# Nanobody variants against the mRNA interferase EndoA

The target is the mRNA interferase EndoA from Eubacteriales.

Target sequence: MEMELKKYDIVIADFGEDEFAGEQAGVRPCVIIQNNTGNKHSCTTIVMALTTKIKKLRQPTHFLLIPGSDNGLRQESMVLGECIRQISKERIIGKIGSVENTDDRSEIKRVYNANFGED

Starting nanobody, numbered sequentially along the chain: QVQLVESGGGLVQAGGSLKVSCAASGRTSSIEIVAWFRQAPGKEREFVSGITRAGYITYADSVKGRFTISRDNTKNTVSLQMDSLKPEDTAVYYCAARERRTGSILNERLYNYWGQGTQVTVSS

All structures and changes in binding described here are computed predictions, with no laboratory measurement behind them.

## 1. I105V/L106I

What happens when the nanobody's CDR3 takes I105V/L106I?

The modelled interface deteriorates, and the starting design stays. Originally, Ile105 rests against the target's Ile93 and shares a backbone hydrogen bond with it, while Leu106 lies against the target's Met1. The variant cannot be placed reliably. Both replacements are hydrophobic, so shape may matter here, but their effects cannot be separated.

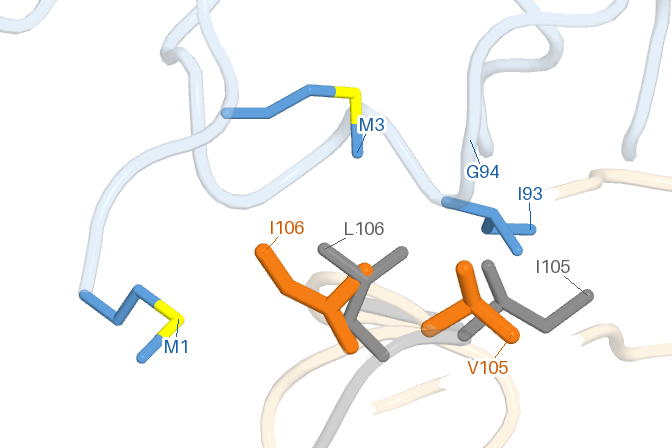
I105V/L106I beside target Met1, Met3, Ile93 and Gly94, with old side chains gray, new ones orange and target residues blue. In every panel, a dashed line is a polar contact in that particular model; some don't hold up in repeat predictions, and the text doesn't count them.

## 2. G55L/Y56N

How does the design respond to G55L/Y56N in CDR2?

This pair makes the modelled interface deteriorate and is set aside. Gly55 only grazes the target's Arg74, whereas Tyr56 covers its Ile12, Pro29 and Ile96. No dependable pose emerges for the variant. A small polar asparagine may cover that hydrophobic patch poorly, or leucine may crowd the space beside glycine.

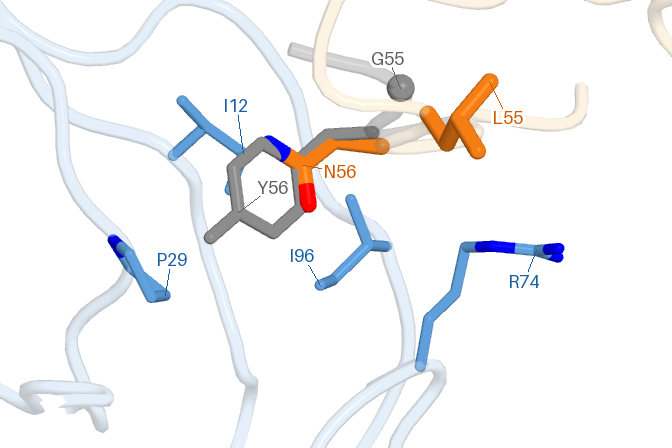
G55L/Y56N with target Ile12, Pro29, Arg74 and Ile96.

## 3. T58S/L106E

What follows from T58S in CDR2 together with L106E in CDR3?

The modelled interface deteriorates sharply, so neither mutation is kept. Thr58 starts with a hydrogen bond to the backbone of target Lys95, and Leu106 touches target Met1. The variant's position is uncertain. Serine keeps the hydroxyl but loses a methyl group, and glutamate brings charge to a hydrophobic contact. Either could be costly.

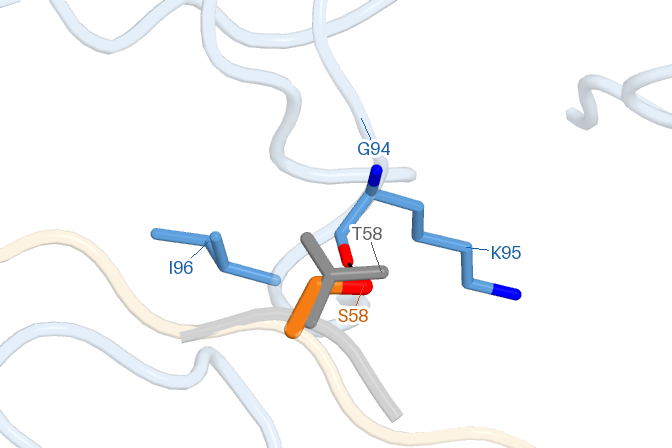
T58S near target Gly94, Lys95 and Ile96.

## 4. T102S

What does T102S do in CDR3?

The modelled interface is essentially unchanged, and the starting design remains the best so far. Thr102 leans against the target's Asp14, while Ser102 forms a hydrogen bond to it. A hydroxyl suits a carboxylate partner, but the new bond may merely offset the lost packing.

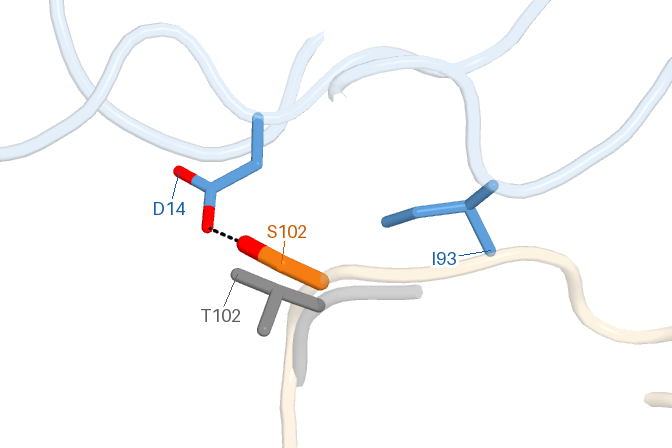
T102S with target Asp14 and Ile93.

## 5. R101N/T102S

How do the adjacent CDR3 mutations R101N/T102S fare?

A large deterioration of the modelled interface follows, and the pair is dropped. Arg101 forms a salt bridge with target Asp14 and lies against Val27, while Thr102 also touches Asp14. The variant has no trustworthy pose. Since T102S alone is neutral, suspicion falls on R101N, whose short, uncharged side chain cannot form the salt bridge.

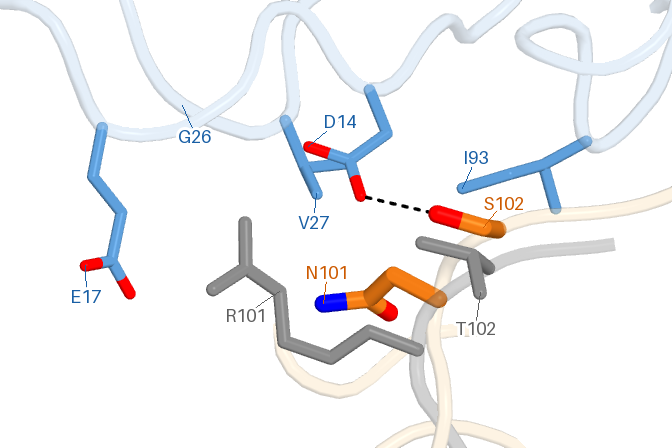
R101N/T102S with target Asp14, Glu17, Gly26, Val27 and Ile93.

## 6. I57V

What is the effect of I57V in CDR2?

The modelled interface holds about level, and the mutation is not adopted. Isoleucine and valine both just brush the target's Lys95 and Ile96. With so little contact, removing one carbon probably costs little.

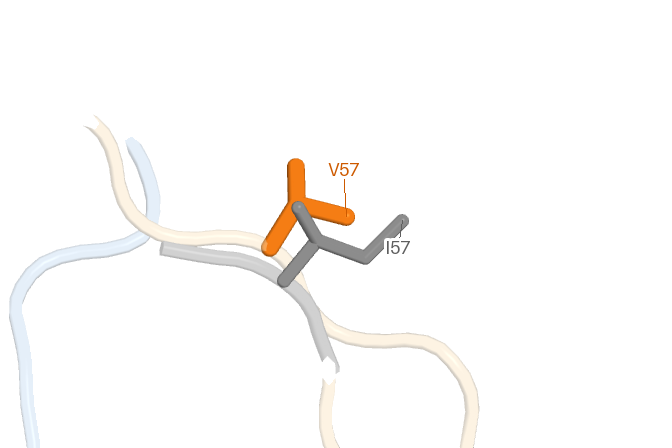
I57V, with no target residue near enough to be drawn.

## 7. A54E/I57L/S104N

What comes of A54E/I57L/S104N, spread over CDR2 and CDR3?

The modelled interface improves, making this the best design so far, and all three mutations carry forward. Ala54 only skims target Arg74, whereas Glu54 reaches Val27. Leu57 exchanges isoleucine's faint contacts with Lys95 and Ile96 for packing against Arg74.

Ser104 sits loosely by the target's Met1, Met3, Ile92 and Ile93, and its replacement, Asn104, hydrogen-bonds to the Met1 backbone. The nanobody's Thr102 also gains a hydrogen bond to Asp14. Greater reach or better shape plausibly firms up these marginal contacts, though no single mutation can take the credit.

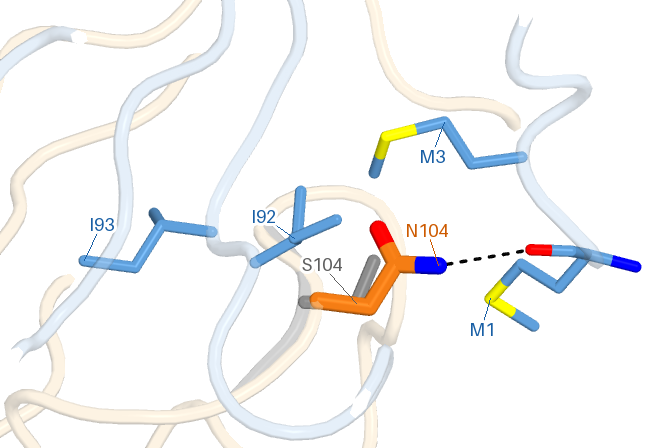
S104N with target Met1, Met3, Ile92 and Ile93.

## 8. Y56L/R101N/I105V

How does this design take Y56L in CDR2 with R101N/I105V in CDR3?

The modelled interface deteriorates severely, leaving variant 7 in place. In that design, Tyr56 spreads over target Ile12, Val27, Arg28 and Pro29. Arg101 touches Val27 and makes salt bridges to Asp14 and Glu17, while Ile105 holds Ile93 through backbone and side chain. The new variant cannot be positioned with confidence. Each replacement is smaller and one removes a charge, so several losses may add up.

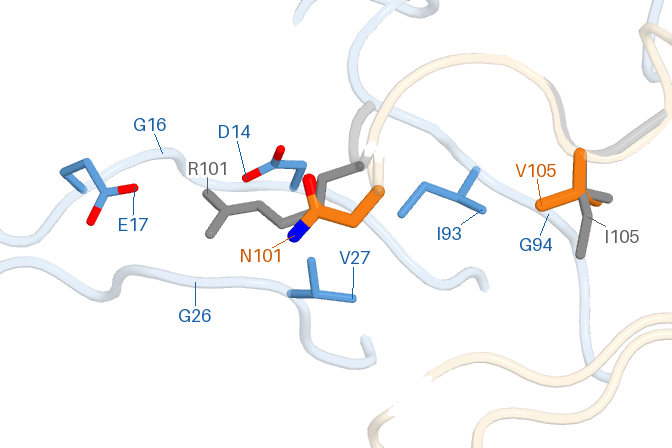
R101N/I105V laid onto the earlier design's pose, near target Asp14, Glu17, Val27 and Ile93.

## 9. Y56E/T102I

What results from Y56E in CDR2 and T102I in CDR3?

Together they make the modelled interface deteriorate steeply, and both are discarded. Tyr56 covers the target patch around Ile12 and Pro29, and Thr102 touches and hydrogen-bonds to target Asp14. The variant's pose is unresolved. Both mutations look mismatched: glutamate brings charge to a largely nonpolar patch, and isoleucine offers no hydroxyl to the aspartate.

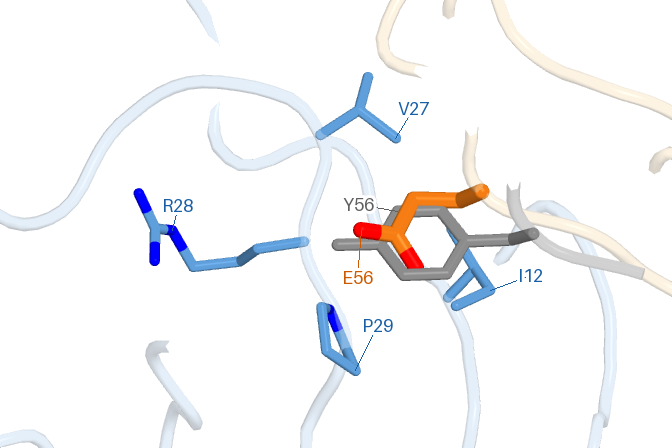
Y56E with target Ile12, Val27, Arg28 and Pro29.

## 10. T102S/L106M

What happens with T102S/L106M in CDR3?

The modelled interface improves, and both mutations join the best design so far. Ser102 keeps threonine's hydrogen bond to target Asp14 without its packing, and Met106 meets target Met1 as leucine does.

The gains appear at neighboring nanobody residues. Arg101 hydrogen-bonds to the backbone of target Gly16, Gly103 makes a backbone-to-backbone bond with Glu90, and Asn104 settles against Met3. A smaller serine and a flexible methionine may let the loop seat better. T102S is neutral in the starting design, but neither mutation is tested alone in this background.

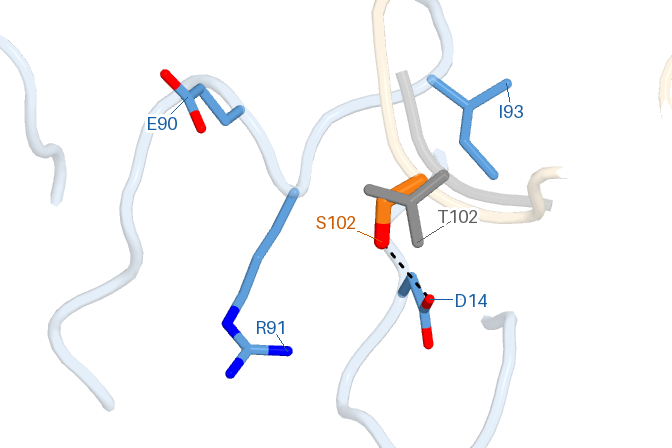
T102S with target Asp14, Glu90, Arg91 and Ile93.

## 11. Y56H/R98K

What do Y56H in CDR2 and R98K in CDR3 produce?

The result is a strong deterioration of the modelled interface, so variant 10 stands. Tyr56 lies across target Ile12, Val27, Arg28 and Pro29, while Arg98 scarcely reaches target Ile93. No reliable arrangement is found for the variant. Histidine's smaller, more polar ring may be a poor substitute, although a role for Arg98 in supporting the loop cannot be excluded.

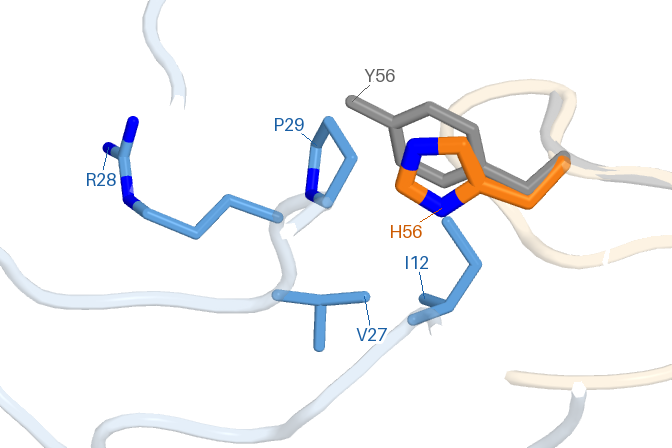
Y56H laid onto the earlier design's pose, with target Ile12, Val27, Arg28 and Pro29.

## 12. R101N

What does the CDR3 mutation R101N do by itself?

The modelled interface deteriorates, and arginine is retained. Asn101 still touches target Asp14 and Val27, but it loses the salt bridges to Asp14 and Glu17 and the hydrogen bond to the Gly16 backbone. Because the packing survives, this isolated mutation suggests that arginine's charge and reach are what suit this acidic spot.

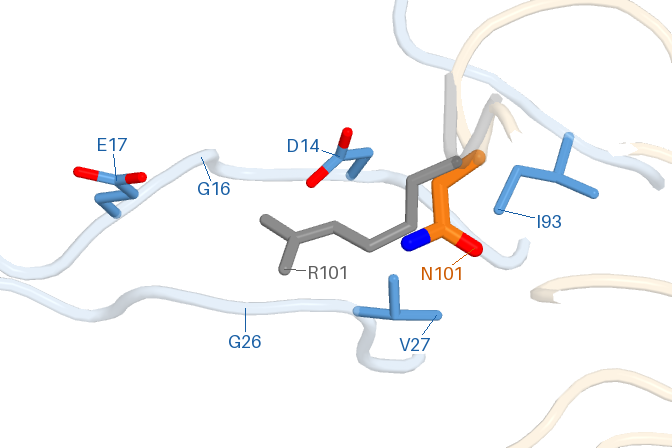
R101N with target Asp14, Gly16, Glu17 and Val27.

## 13. Y56K/N104A

How does the design respond to Y56K in CDR2 plus N104A in CDR3?

The modelled interface deteriorates greatly, and neither mutation stays. Tyr56 covers its usual target patch, while Asn104 rests against target Met3 and shares a backbone hydrogen bond with Ile92. The variant's placement is doubtful. Lysine lacks a broad ring and brings positive charge near target Arg28, and alanine probably falls short of Met3. The blame cannot be divided.

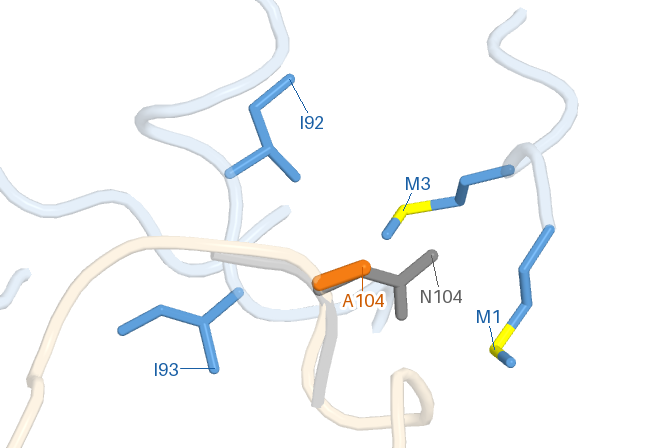
N104A laid onto the earlier design's pose, with target Met1, Met3, Ile92 and Ile93.

## 14. T52N/G103D/I105T

What is the effect of T52N in CDR2 with G103D/I105T in CDR3?

Here the modelled interface deteriorates heavily, and all three are rejected. Thr52 only brushes target Ile93. Gly103 and Ile105 bond backbone to backbone with target Glu90 and Ile93, respectively, and Ile105 adds hydrophobic contact. The variant yields no credible pose. Aspartate could strain the loop or repel Glu90, and threonine is a more polar partner for Ile93, but neither explanation is tested separately.

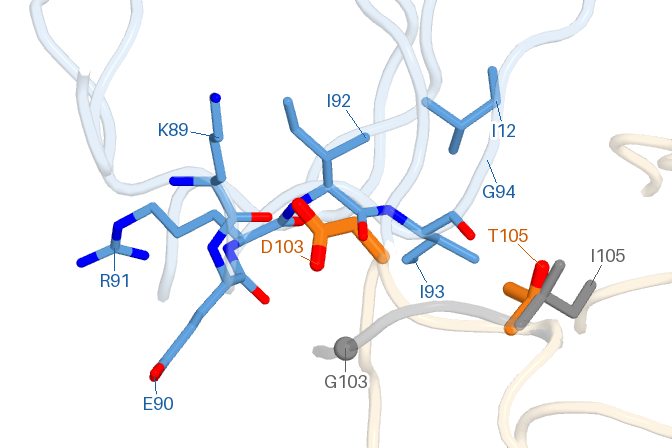
G103D/I105T laid onto the earlier design's pose, near target Glu90, Arg91, Ile92 and Ile93.

## 15. T58D

What follows from T58D in CDR2?

This single mutation makes the modelled interface deteriorate drastically and is not kept. In the best design so far, Thr58 lightly touches the target strand at Gly94, Lys95 and Ile96. Asp58 grazes only Gly94 and Lys95, and the nanobody's Asn104 loses its contact with Met3. These small changes do not fully explain the drop. A carboxylate may be costly to shield from water beside the strand's hydrophobic residues.

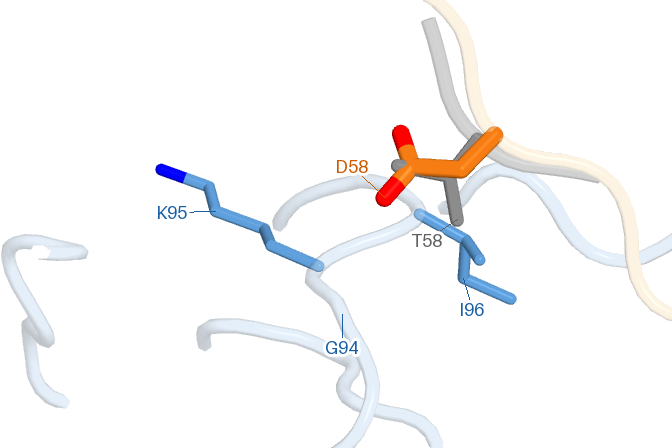
T58D with target Gly94, Lys95 and Ile96.

## 16. T58I

What follows from T58I in CDR2?

The modelled interface improves greatly, and Ile58 enters the best design so far. Where threonine only skims the strand, isoleucine fits against target Ile93 and Gly94. The nanobody's framework residue Lys64 also gains a hydrogen bond to the Ile96 backbone. Isoleucine keeps threonine's branching but is larger and nonpolar. Taken with T58D, this suggests that the site favors hydrophobic bulk.

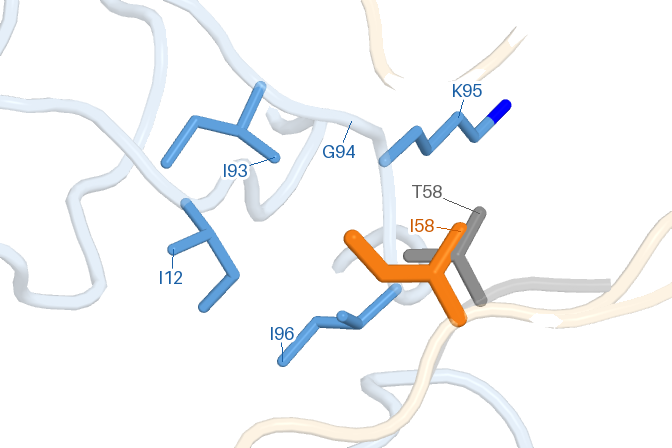
T58I with target Ile12, Ile93, Gly94, Lys95 and Ile96.

## 17. R101V/S102T/I105V

How does R101V/S102T/I105V in CDR3 fare?

The modelled interface deteriorates, so variant 16 remains. Val101 touches target Asp14 but gives up the Val27 contact and the salt bridges to Asp14 and Glu17. Thr102 leans on Asp14 without serine's hydrogen bond. Val105 preserves both kinds of contact with Ile93.

Elsewhere, the nanobody's Ile58 loses contact with target Ile93, and Asn104 loses its backbone bond to Ile92. The lost polar interactions around Asp14 are a likely cause, consistent with R101N, though the mutations are not separated.

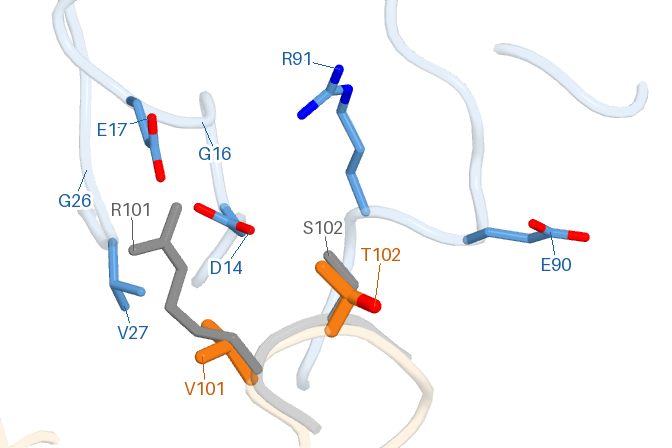
R101V/S102T with target Asp14, Gly16, Glu17, Val27 and Glu90.

## 18. L57I/I58T/N104S

What comes of L57I/I58T in CDR2 with N104S in CDR3?

Restoring these starting residues makes the modelled interface deteriorate sharply, and they are not kept. Ile57 loosens the contact with target Arg74. Thr58 hydrogen-bonds to the Lys95 backbone but gives up the packing against Ile93 and Gly94, and the nanobody's Lys64 loses its bond to Ile96. Ser104 lacks asparagine's hydrogen bonds with Met1 and Ile92 and only grazes Met3. The recovered hydrogen bond apparently cannot offset these combined losses.

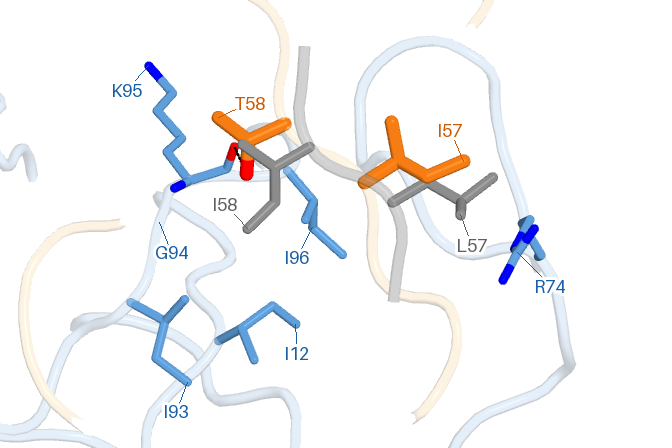
L57I/I58T with target Arg74, Ile93, Gly94, Lys95 and Ile96.

## What the predictions favor

The best design overall is variant 16, carrying A54E/I57L/T58I/T102S/S104N/L106M. Its modelled interface is confidently placed and greatly improved over the start.

Final sequence: QVQLVESGGGLVQAGGSLKVSCAASGRTSSIEIVAWFRQAPGKEREFVSGITREGYLIYADSVKGRFTISRDNTKNTVSLQMDSLKPEDTAVYYCAARERRSGNIMNERLYNYWGQGTQVTVSS

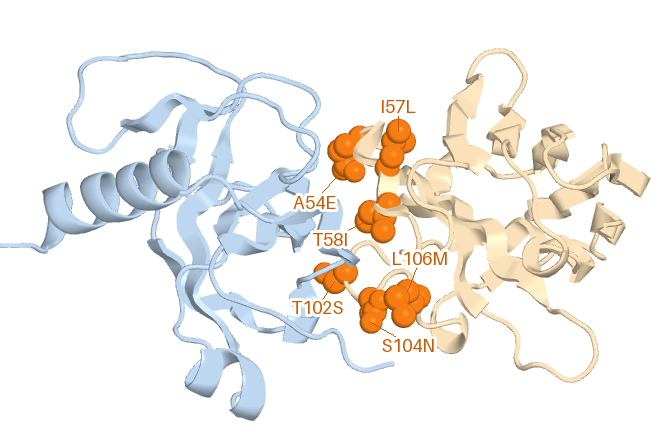
The whole final complex, with the target pale blue, the nanobody pale orange and side chains that differ from the start as orange spheres.

In CDR2, the predictions most clearly favor hydrophobic isoleucine at position 58, against target Ile93 and Gly94, and disfavor aspartate there. They also support a broad aromatic Tyr56 over Ile12, Val27, Arg28 and Pro29, although its replacements all come with other mutations. Around these, the nanobody's Glu54 meets Val27, Gly55 and Leu57 engage Arg74, and Lys64 reaches the Ile96 backbone.

In CDR3, they favor a long, positive Arg101 for the target's Asp14 and Glu17, with a small hydroxyl-bearing Ser102 beside Asp14. Gly103, Asn104 and Ile105 hydrogen-bond through their backbones to target Glu90, Ile92 and Ile93. Asparagine's amide side chain suits the Met1 and Met3 region, and isoleucine supplies a hydrophobic partner for Ile93. Support for Met106 is weaker, as it has no clear contact in the final model.

The predictions argue against removing the charge at 101, shrinking or charging position 56, and putting polar groups where 58 and 105 meet the target's hydrophobic strand.